A methionine on a helix of the target, an anti-sigma factor antagonist from Microbispora, lies in a hydrophobic patch flanked by charged residues. A 93-residue minibinder meets this surface with its helices 2 and 4. All structures and binding changes below are computational predictions, and none has been checked by measurement.

Target sequence: MVALMKDLRVTTNLHPPFTIITVTGELDAASQHLVREAAETPLTRPDVRLLFDLTHLDFIDSSGMDVILDCYSRLDQAGRVAVCGLSAHQQRLFDLMGITGRIPTYPTLQDALTYGAEP

Starting binder sequence: DEEEEEEIEEFEEEAEEFFDESVELSVPEQAQILRKMFELAKKSTNIDKGKKLAKKFIKKGKKKSKDNEDLQELLEFHEQNFARLFKYKKKKQ

This is the structural model for those sequences.
């Protein structure tokens, strides 16, 4: 049960080939554990493909970015983690932090579902 | 405490290149150092010490970044992150 005051909401939805983790609100040091908790069950499957839908993300700091990077590392294979829905400013921060060299990003959820599902 | 101070000293030695004006670091290398600094501030049990550490790194980084727009943006991002972190830690006390 989430009792945070910042209204971070995390939902998980199966949309083959992805497990979509949708994050709404502010993803930071105070709230990042909610995303880690949501990812735990999907991460027990070594063939999972995670898609983080950040379309409604209001804020992300380096703790939030670390969650995504840690999921990437745990799956031990490039291409098993993707992100969609970043604002232009968030996209630039992901670029500067070096995340996009390892983790593909798509402008929208629909783009990720259309183009990100390719093997 | 003594364990926290040792960790800070080890990180400062690791980060020496970040502050060395004669060393050029790639943007990803700079981002990694700033990320590690944020993790240290997150672990700090003394909010005032954490604030001092963060202020020290941001100030030194801004001095080095005068003609480096990418580093300026990374520093602004982390400065905002530190402000949010310490506000959260104060509320939790």
């Amino acid at each position: 049960m989430v009792a945070l005051m910042k209204d971070l909401r995390v939902t998980t939805n199966l949309h083959p080939p992805f497990t979509i983790i949708t994050v709404t609100g502010e993803l930071d040091a105070a709230s990042q554990h909610l995303v880690r908790e949501a990812a735990e069950t999907p991460l027990t499957r070594p063939d999972v493909r995670l898609l983080f839908d950040l379309t409604h993300l209001d804020f992300i700091d380096s703790s939030g970015m670390d969650v995504i990077l840690d999921c990437y590392s745990r799956l031990d294979q490039a291409g098993r983690v993707a992100v969609c829905g970043l604002s232009a400013h968030q996209q630039r921060l992901f670029d500067l932090m070096g995340i996009t060299g390892r983790i593909p990003t798509y402008p929208t959820l629909q783009d990720a579902l259309t183009y990100g599902a390719e093997p | 405490d003594e364990e926290e101070e040792e960790e800070i000293e080890e990180f400062e030695e690791e980060a020496e290149e970040f502050f060395d004006e004669s060393v050029e670091l790639s943007v990803p290398e700079q981002a990694q150092i700033l990320r590690k600094m944020f993790e240290l501030a997150k672990k700090s049990t003394n909010i005032d010490k954490g604030k001092k550490l963060a202020k020290k790194f941001i100030k030194k980084g801004k001095k080095k970044s005068k003609d480096n727009e990418d580093l300026q943006e990374l520093l602004e991002f982390h400065e905002q992150n530190f402000a949010r972190l310490f506000k959260y830690k104060k509320k939790k006390q």

The methionine is target M97, and binder A31, R35, L74, F77 and H78 surround it. Each step is compared with the baseline, the best design up to that point.

## Step 1: Y88E

Binder Y88, on helix 4, rests against target A30. With Y88E in place, the binder is predicted to outperform the baseline, and the substitution is carried forward. The glutamate makes no stable target contact, and binder R35 now approaches the similarly charged target R102. Neither change explains the gain.

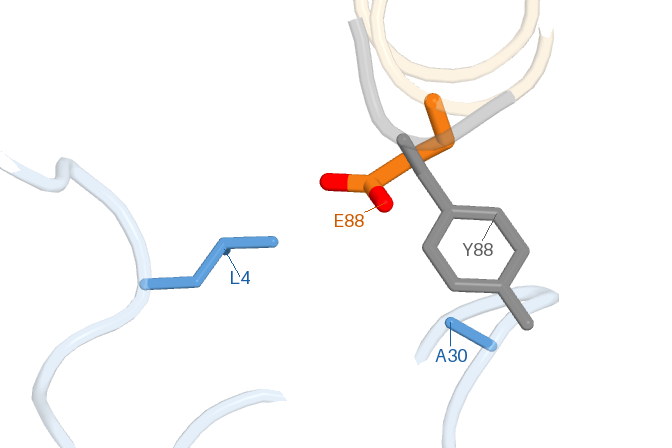
Y88E near target L4 and A30, with the old side chain gray, the new one orange and target residues blue. The close-ups each come from a single predicted structure, whose polar contacts are dashed; only those that persist from model to model count as bonds in the text.

## Step 2: F77L and H78W

Binder F77 lies against target I60, D61, M65, L93 and M97, and its neighbor H78 touches M97. The double variant is predicted to be a far weaker binder and is dropped. It cannot be placed reliably on the target. Leucine may underfill the hydrophobic patch, or tryptophan may crowd it, but the effects are not separated.

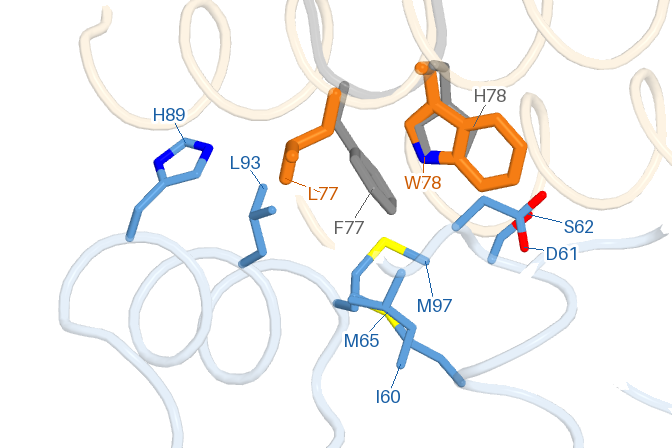
F77L and H78W, laid onto the earlier pose, near target I60, M65, L93 and M97.

## Step 3: E73Q

Binder E73 forms a salt bridge with target R92, hydrogen-bonds to H89 and touches L96. Predicted binding is greatly diminished by E73Q, and the baseline stands. Glutamine keeps a hydrogen bond to R92 but loses the ion pair and the H89 and L96 contacts. These losses may contribute, although charge alone need not account for so large a drop.

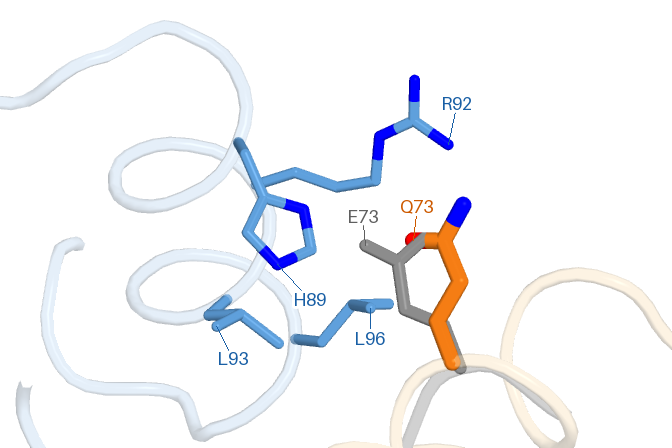
E73Q with target H89, R92, L93 and L96.

## Step 4: R35N

Binder R35, on helix 2, pairs with target D66, lies against M97 and sits near R102. With R35N in place, the modelled binder falls far below the baseline, which is retained. The pose shifts: asparagine still touches M97 and hydrogen-bonds to the target L96 backbone, but binder A31 leaves M97 and binder K42 loses its bond to target S63. A short polar side chain probably holds helix 2 poorly against this patch.

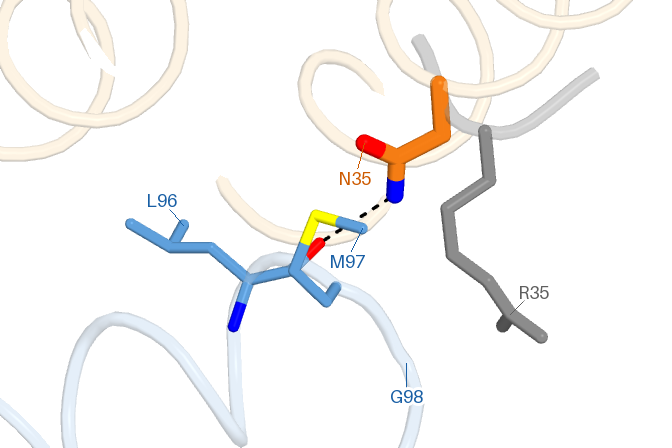
R35N near target L96, M97 and G98, with the old binder laid onto the new pose.

## Step 5: N81S

Binder N81 touches target D61. The N81S variant is computed to be the stronger binder and becomes the baseline. Serine contacts both D61 and S62 and hydrogen-bonds to the S62 backbone. Binder F38 settles against target S62 and S63, while binder K42 trades its S63 hydrogen bond for a salt bridge with target D66. The smaller side chain plausibly lets the binder sit closer to this stretch.

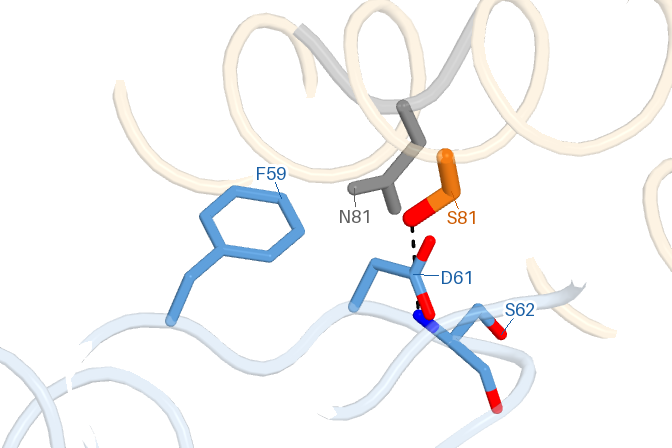
N81S with target F59, D61 and S62.

## Step 6: E73I and L85I

Binder E73 now contacts target H89, R92, L93 and L96, while binder L85 only grazes target A29. Predicted binding is preserved with E73I and L85I, and neither is adopted. I73 gives up the salt bridge but lies against H89, L93 and L96, and I85 remains marginal. Nonpolar contact may compensate for the lost ion pair.

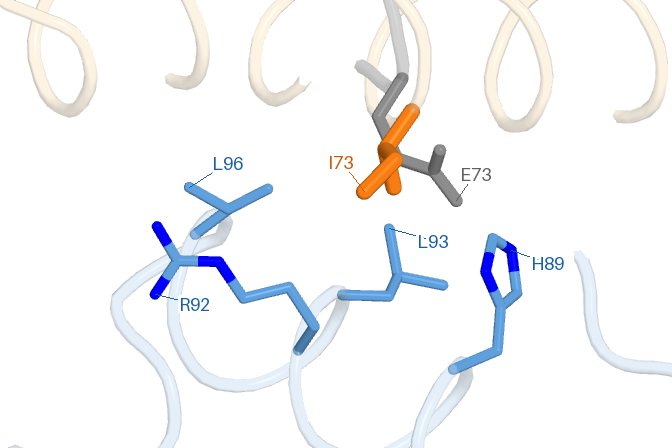
E73I with target H89, R92, L93 and L96.

## Step 7: E88Y

In the current baseline, binder E88 touches target A29 and A30. With E88Y restoring the original residue, the binder is expected to match the baseline, so glutamate stays. Tyrosine touches the same alanines. The advantage of glutamate in step 1 thus appears to depend on the rest of the design.

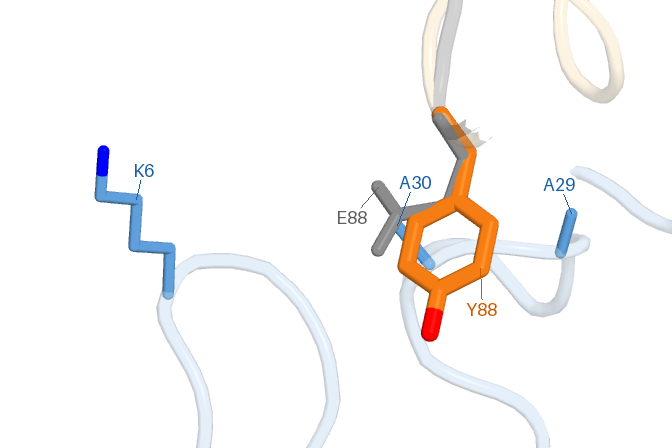
E88Y near target K6, A29 and A30.

## Step 8: E73F

E73F replaces the binder glutamate that pairs with target R92 and bonds to H89. The variant is predicted to be neither stronger nor weaker and is not kept. The ring lies against target H89, R92, L93 and L96, although binder F77 loses touch with target M97. This single substitution suggests that packing can stand in for charge here.

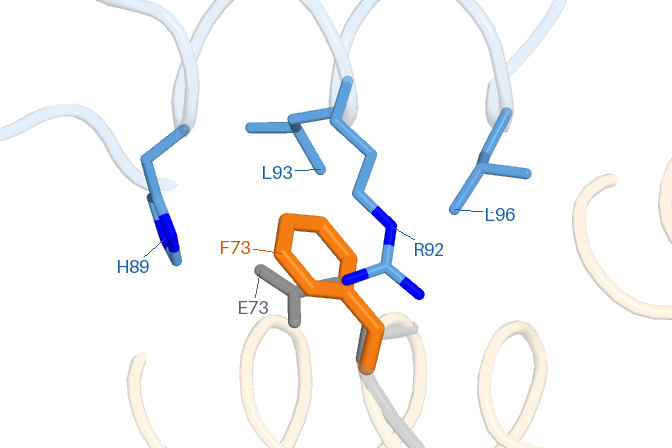
E73F with target H89, R92, L93 and L96.

## Step 9: R35Y and R84V

Binder R35 now touches target M97 without pairing with D66. Binder R84 forms salt bridges with target E26 and D28 and lies against F59. Computed binding is diminished in the double variant, which is discarded. Y35 hydrogen-bonds to D66 and contacts target L69 and M97, while V84 touches only target D28 and A29. The lost salt bridges or the ring at position 35 could be responsible, and neither substitution is tested alone.

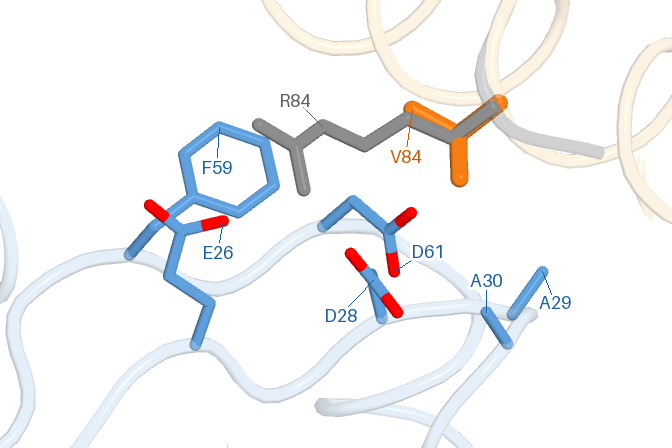
R84V near target E26, D28, A29 and F59.

## Step 10: F38H

Binder F38 rests on target S62 and S63. With F38H in place, the binder is predicted to equal the baseline, which is unchanged. Histidine keeps both contacts and adds a hydrogen bond to S63, while binder R35 slips off target M97. A bond to serine may gain little when it replaces bonds to water.

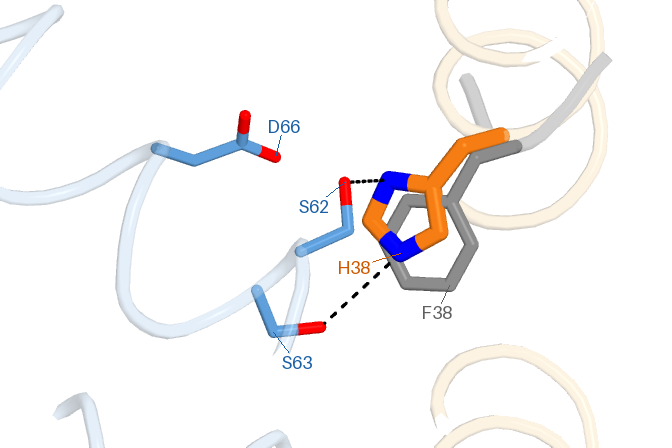
F38H near target S62, S63 and D66.

## Step 11: R35V and R84E

Binder R35 touches target M97, and binder R84 pairs with the acidic target residues E26 and D28. The variant carrying R35V and R84E is modelled as a much weaker binder and is set aside. V35 still reaches M97, but E84 touches only target A29, and binder F38 leaves target S62 and S63. Repulsion between E84 and the acidic loop is a likely contributor, though valine may share the cost.

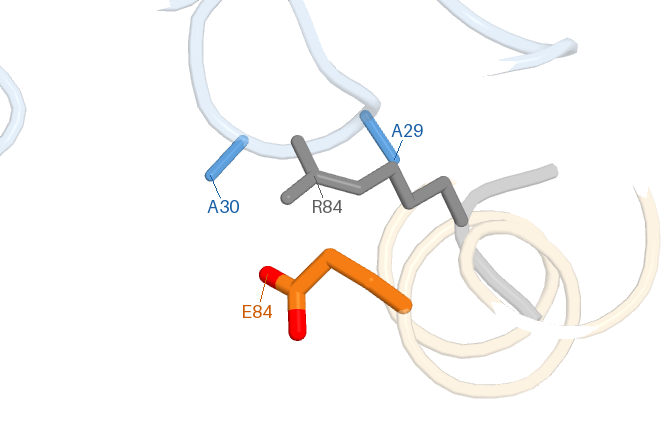
R84E near target A29 and A30, with the old binder laid onto the new pose.

## Step 12: F38Y

F38Y adds a hydroxyl to the binder ring that covers target S62 and S63. Predicted binding is preserved, and phenylalanine stays. Tyrosine keeps both contacts and hydrogen-bonds to S63, while binder E73 loses its salt bridge with target R92. As with histidine, the added bond brings no net benefit, suggesting that ring contact is sufficient.

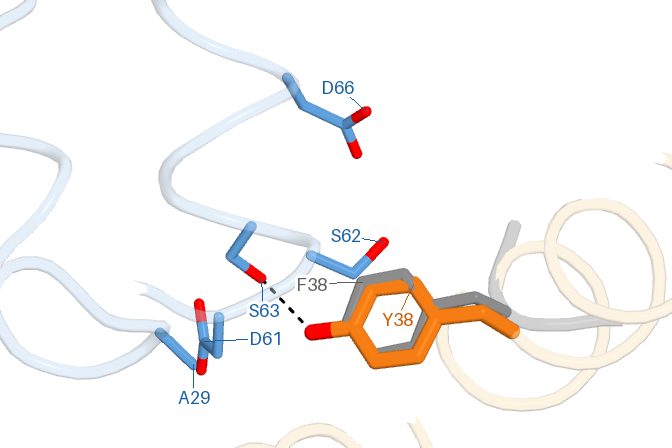
F38Y near target D61, S62, S63 and D66.

## Step 13: F77Y and L85F

Binder F77 contacts target D61, S62, M65, L93 and M97, whereas binder L85 just brushes target A29. With F77Y and L85F in place, the binder is expected to underperform the baseline by a wide margin, and both are dropped. Y77 hydrogen-bonds to the S62 backbone but loses M65, and F85 hardly reaches the target. Binder R35 and F38 also lose contacts. The hydroxyl may displace the ring from its hydrophobic seat, although a role for L85F cannot be excluded.

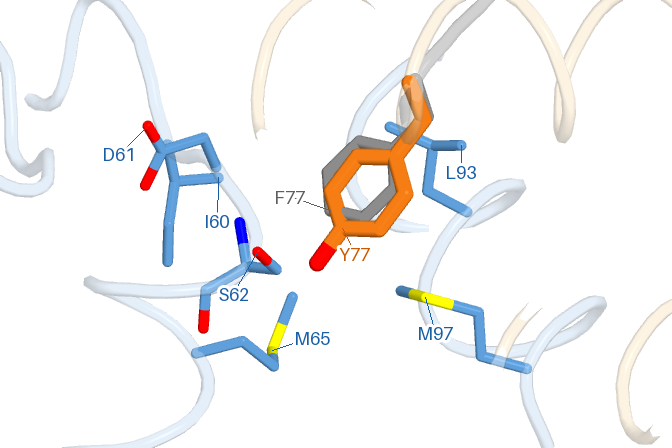
F77Y with target S62, M65, L93 and M97.

## Step 14: R84N

R84N removes the binder arginine that pairs with target E26 and D28 and lies against F59. The variant is computed to bind about as well as the baseline and is not adopted. Asparagine instead hydrogen-bonds to target D61. The salt bridges therefore seem dispensable when a polar alternative exists, and their loss alone is unlikely to explain steps 9 and 11.

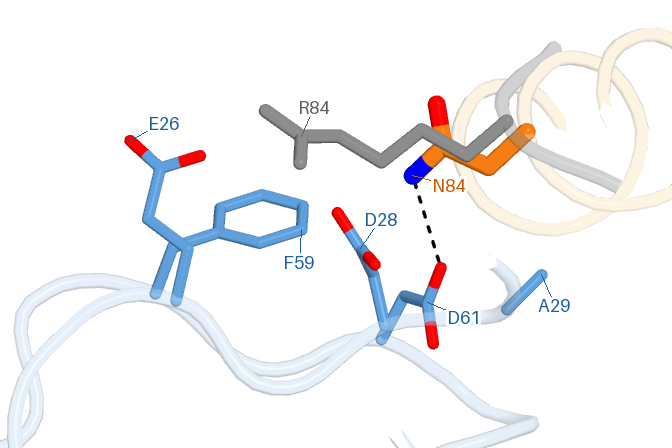
R84N near target E26, D28, F59 and D61.

## Step 15: H78Q

Binder H78 touches target M97. Modelled binding is preserved with H78Q, and the baseline remains. Glutamine leaves M97 and hydrogen-bonds to target S62, which also gains a bond from binder S81. The polar contacts may offset the lost packing.

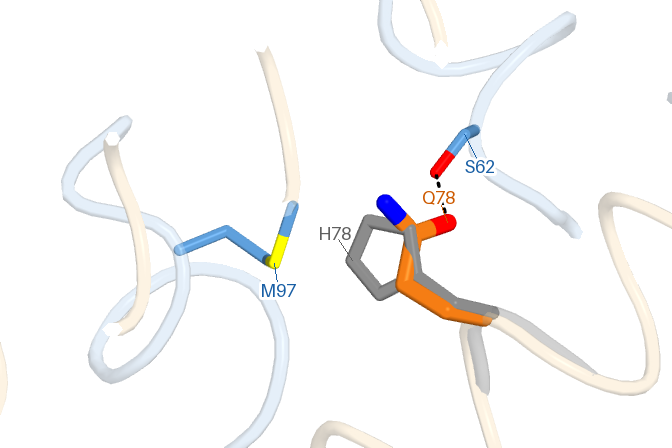
H78Q with target S62 and M97.

## Step 16: E73W

Binder E73 reaches target H89, R92, L93 and L96. With E73W in place, the binder is predicted to match the baseline, and glutamate is retained. Tryptophan lies against H89 and R92 only. Its broad ring may make up for the lost polar bonds, but the contacts do not explain why it fares so much better than glutamine did on an earlier baseline.

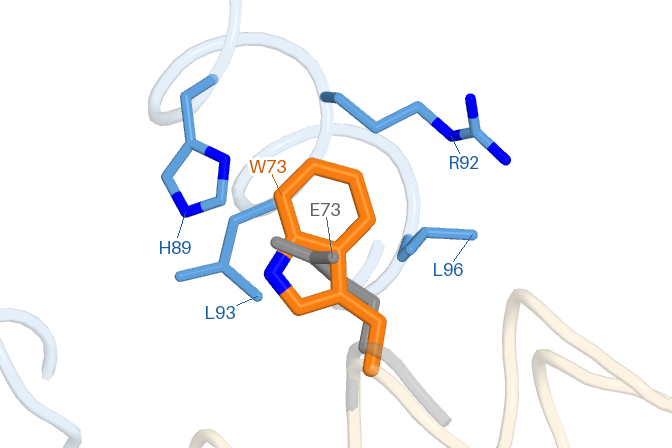
E73W with target H89, R92, L93 and L96.

## Step 17: E39R and E88Q

Binder E39 sits near the similarly charged target D66, and binder E88 touches target A29 and A30. The variant with E39R and E88Q is predicted to be the weaker binder and is not carried forward. R39 touches D66 without forming a salt bridge, and binder K42 loses its own bridge to D66. Q88 hydrogen-bonds to target D28 and the A30 backbone. Arginine may displace a better-placed lysine, but neither substitution is isolated.

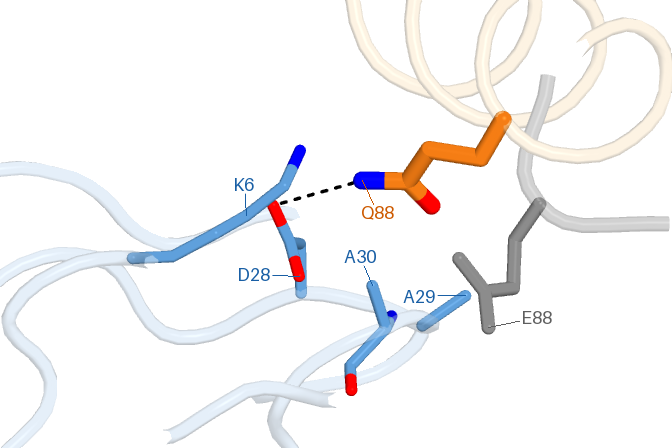
E88Q near target K6, D28, A29 and A30.

## Step 18: R35M and E73D

Binder R35 touches target M97 close to the positive R102, and binder E73 contacts target H89, R92, L93 and L96. Predicted binding is enhanced by R35M with E73D, and both enter the baseline. M35 keeps the M97 contact without the charge conflict, while D73 retains only the R92 salt bridge. New hydrogen bonds link binder Q32 to the M97 backbone and binder S81 to target S62. Methionine plausibly offers arginine's reach in nonpolar form, but the gain belongs to the pair.

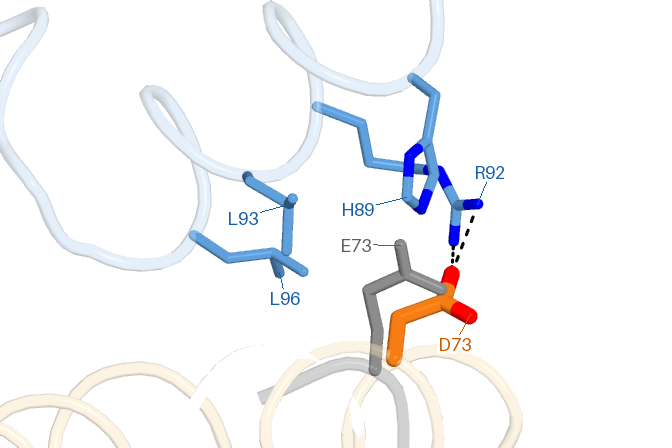
E73D with target H89, R92, L93 and L96.

## The final design and the target's preferences

The best design carries R35M, E73D, N81S and Y88E. It is predicted to bind far better than the starting design, with a confidently modelled interface.

Final binder sequence: DEEEEEEIEEFEEEAEEFFDESVELSVPEQAQILMKMFELAKKSTNIDKGKKLAKKFIKKGKKKSKDNEDLQDLLEFHEQSFARLFKEKKKKQ

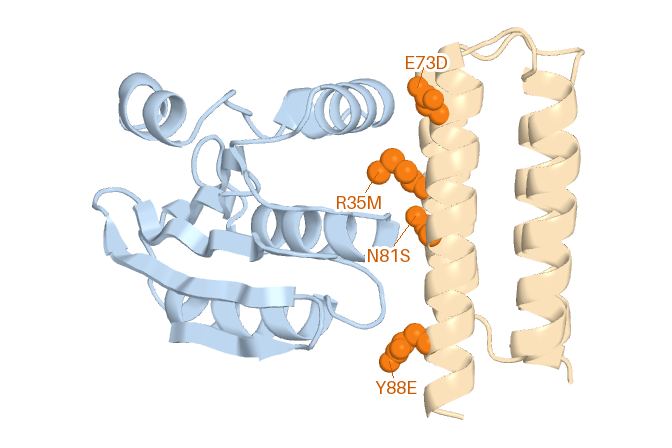
The final complex, with the target pale blue, the binder pale orange and side chains that differ from the start as orange spheres.

The predictions favor a hydrophobic center, with binder F77 against target M65, L93 and M97, and binder A31, M35 and L74 also covering M97. Both variants that alter F77 fare far worse, though each carries a second substitution. At binder position 35, the best design has a long, flexible, nonpolar side chain. Asparagine is strongly disfavored there, and tyrosine and valine appear only in weaker pairs. At position 81, serine is preferred to asparagine, probably because it is small and can bond to the target S62 backbone.

The edges are more permissive in these models. Binder position 73 accepts an acid facing target R92 or a bulky hydrophobic residue, but glutamine is best avoided. Position 38 accepts phenylalanine, histidine or tyrosine, position 78 histidine or glutamine, and position 88 glutamate or tyrosine once S81 is present. Position 84 suits arginine or asparagine, whereas an acid facing target E26 and D28 is a likely liability. The predictions also lean toward preserving the salt bridge from binder K42 to target D66, and give little reward for extra hydrogen bonds at the rim.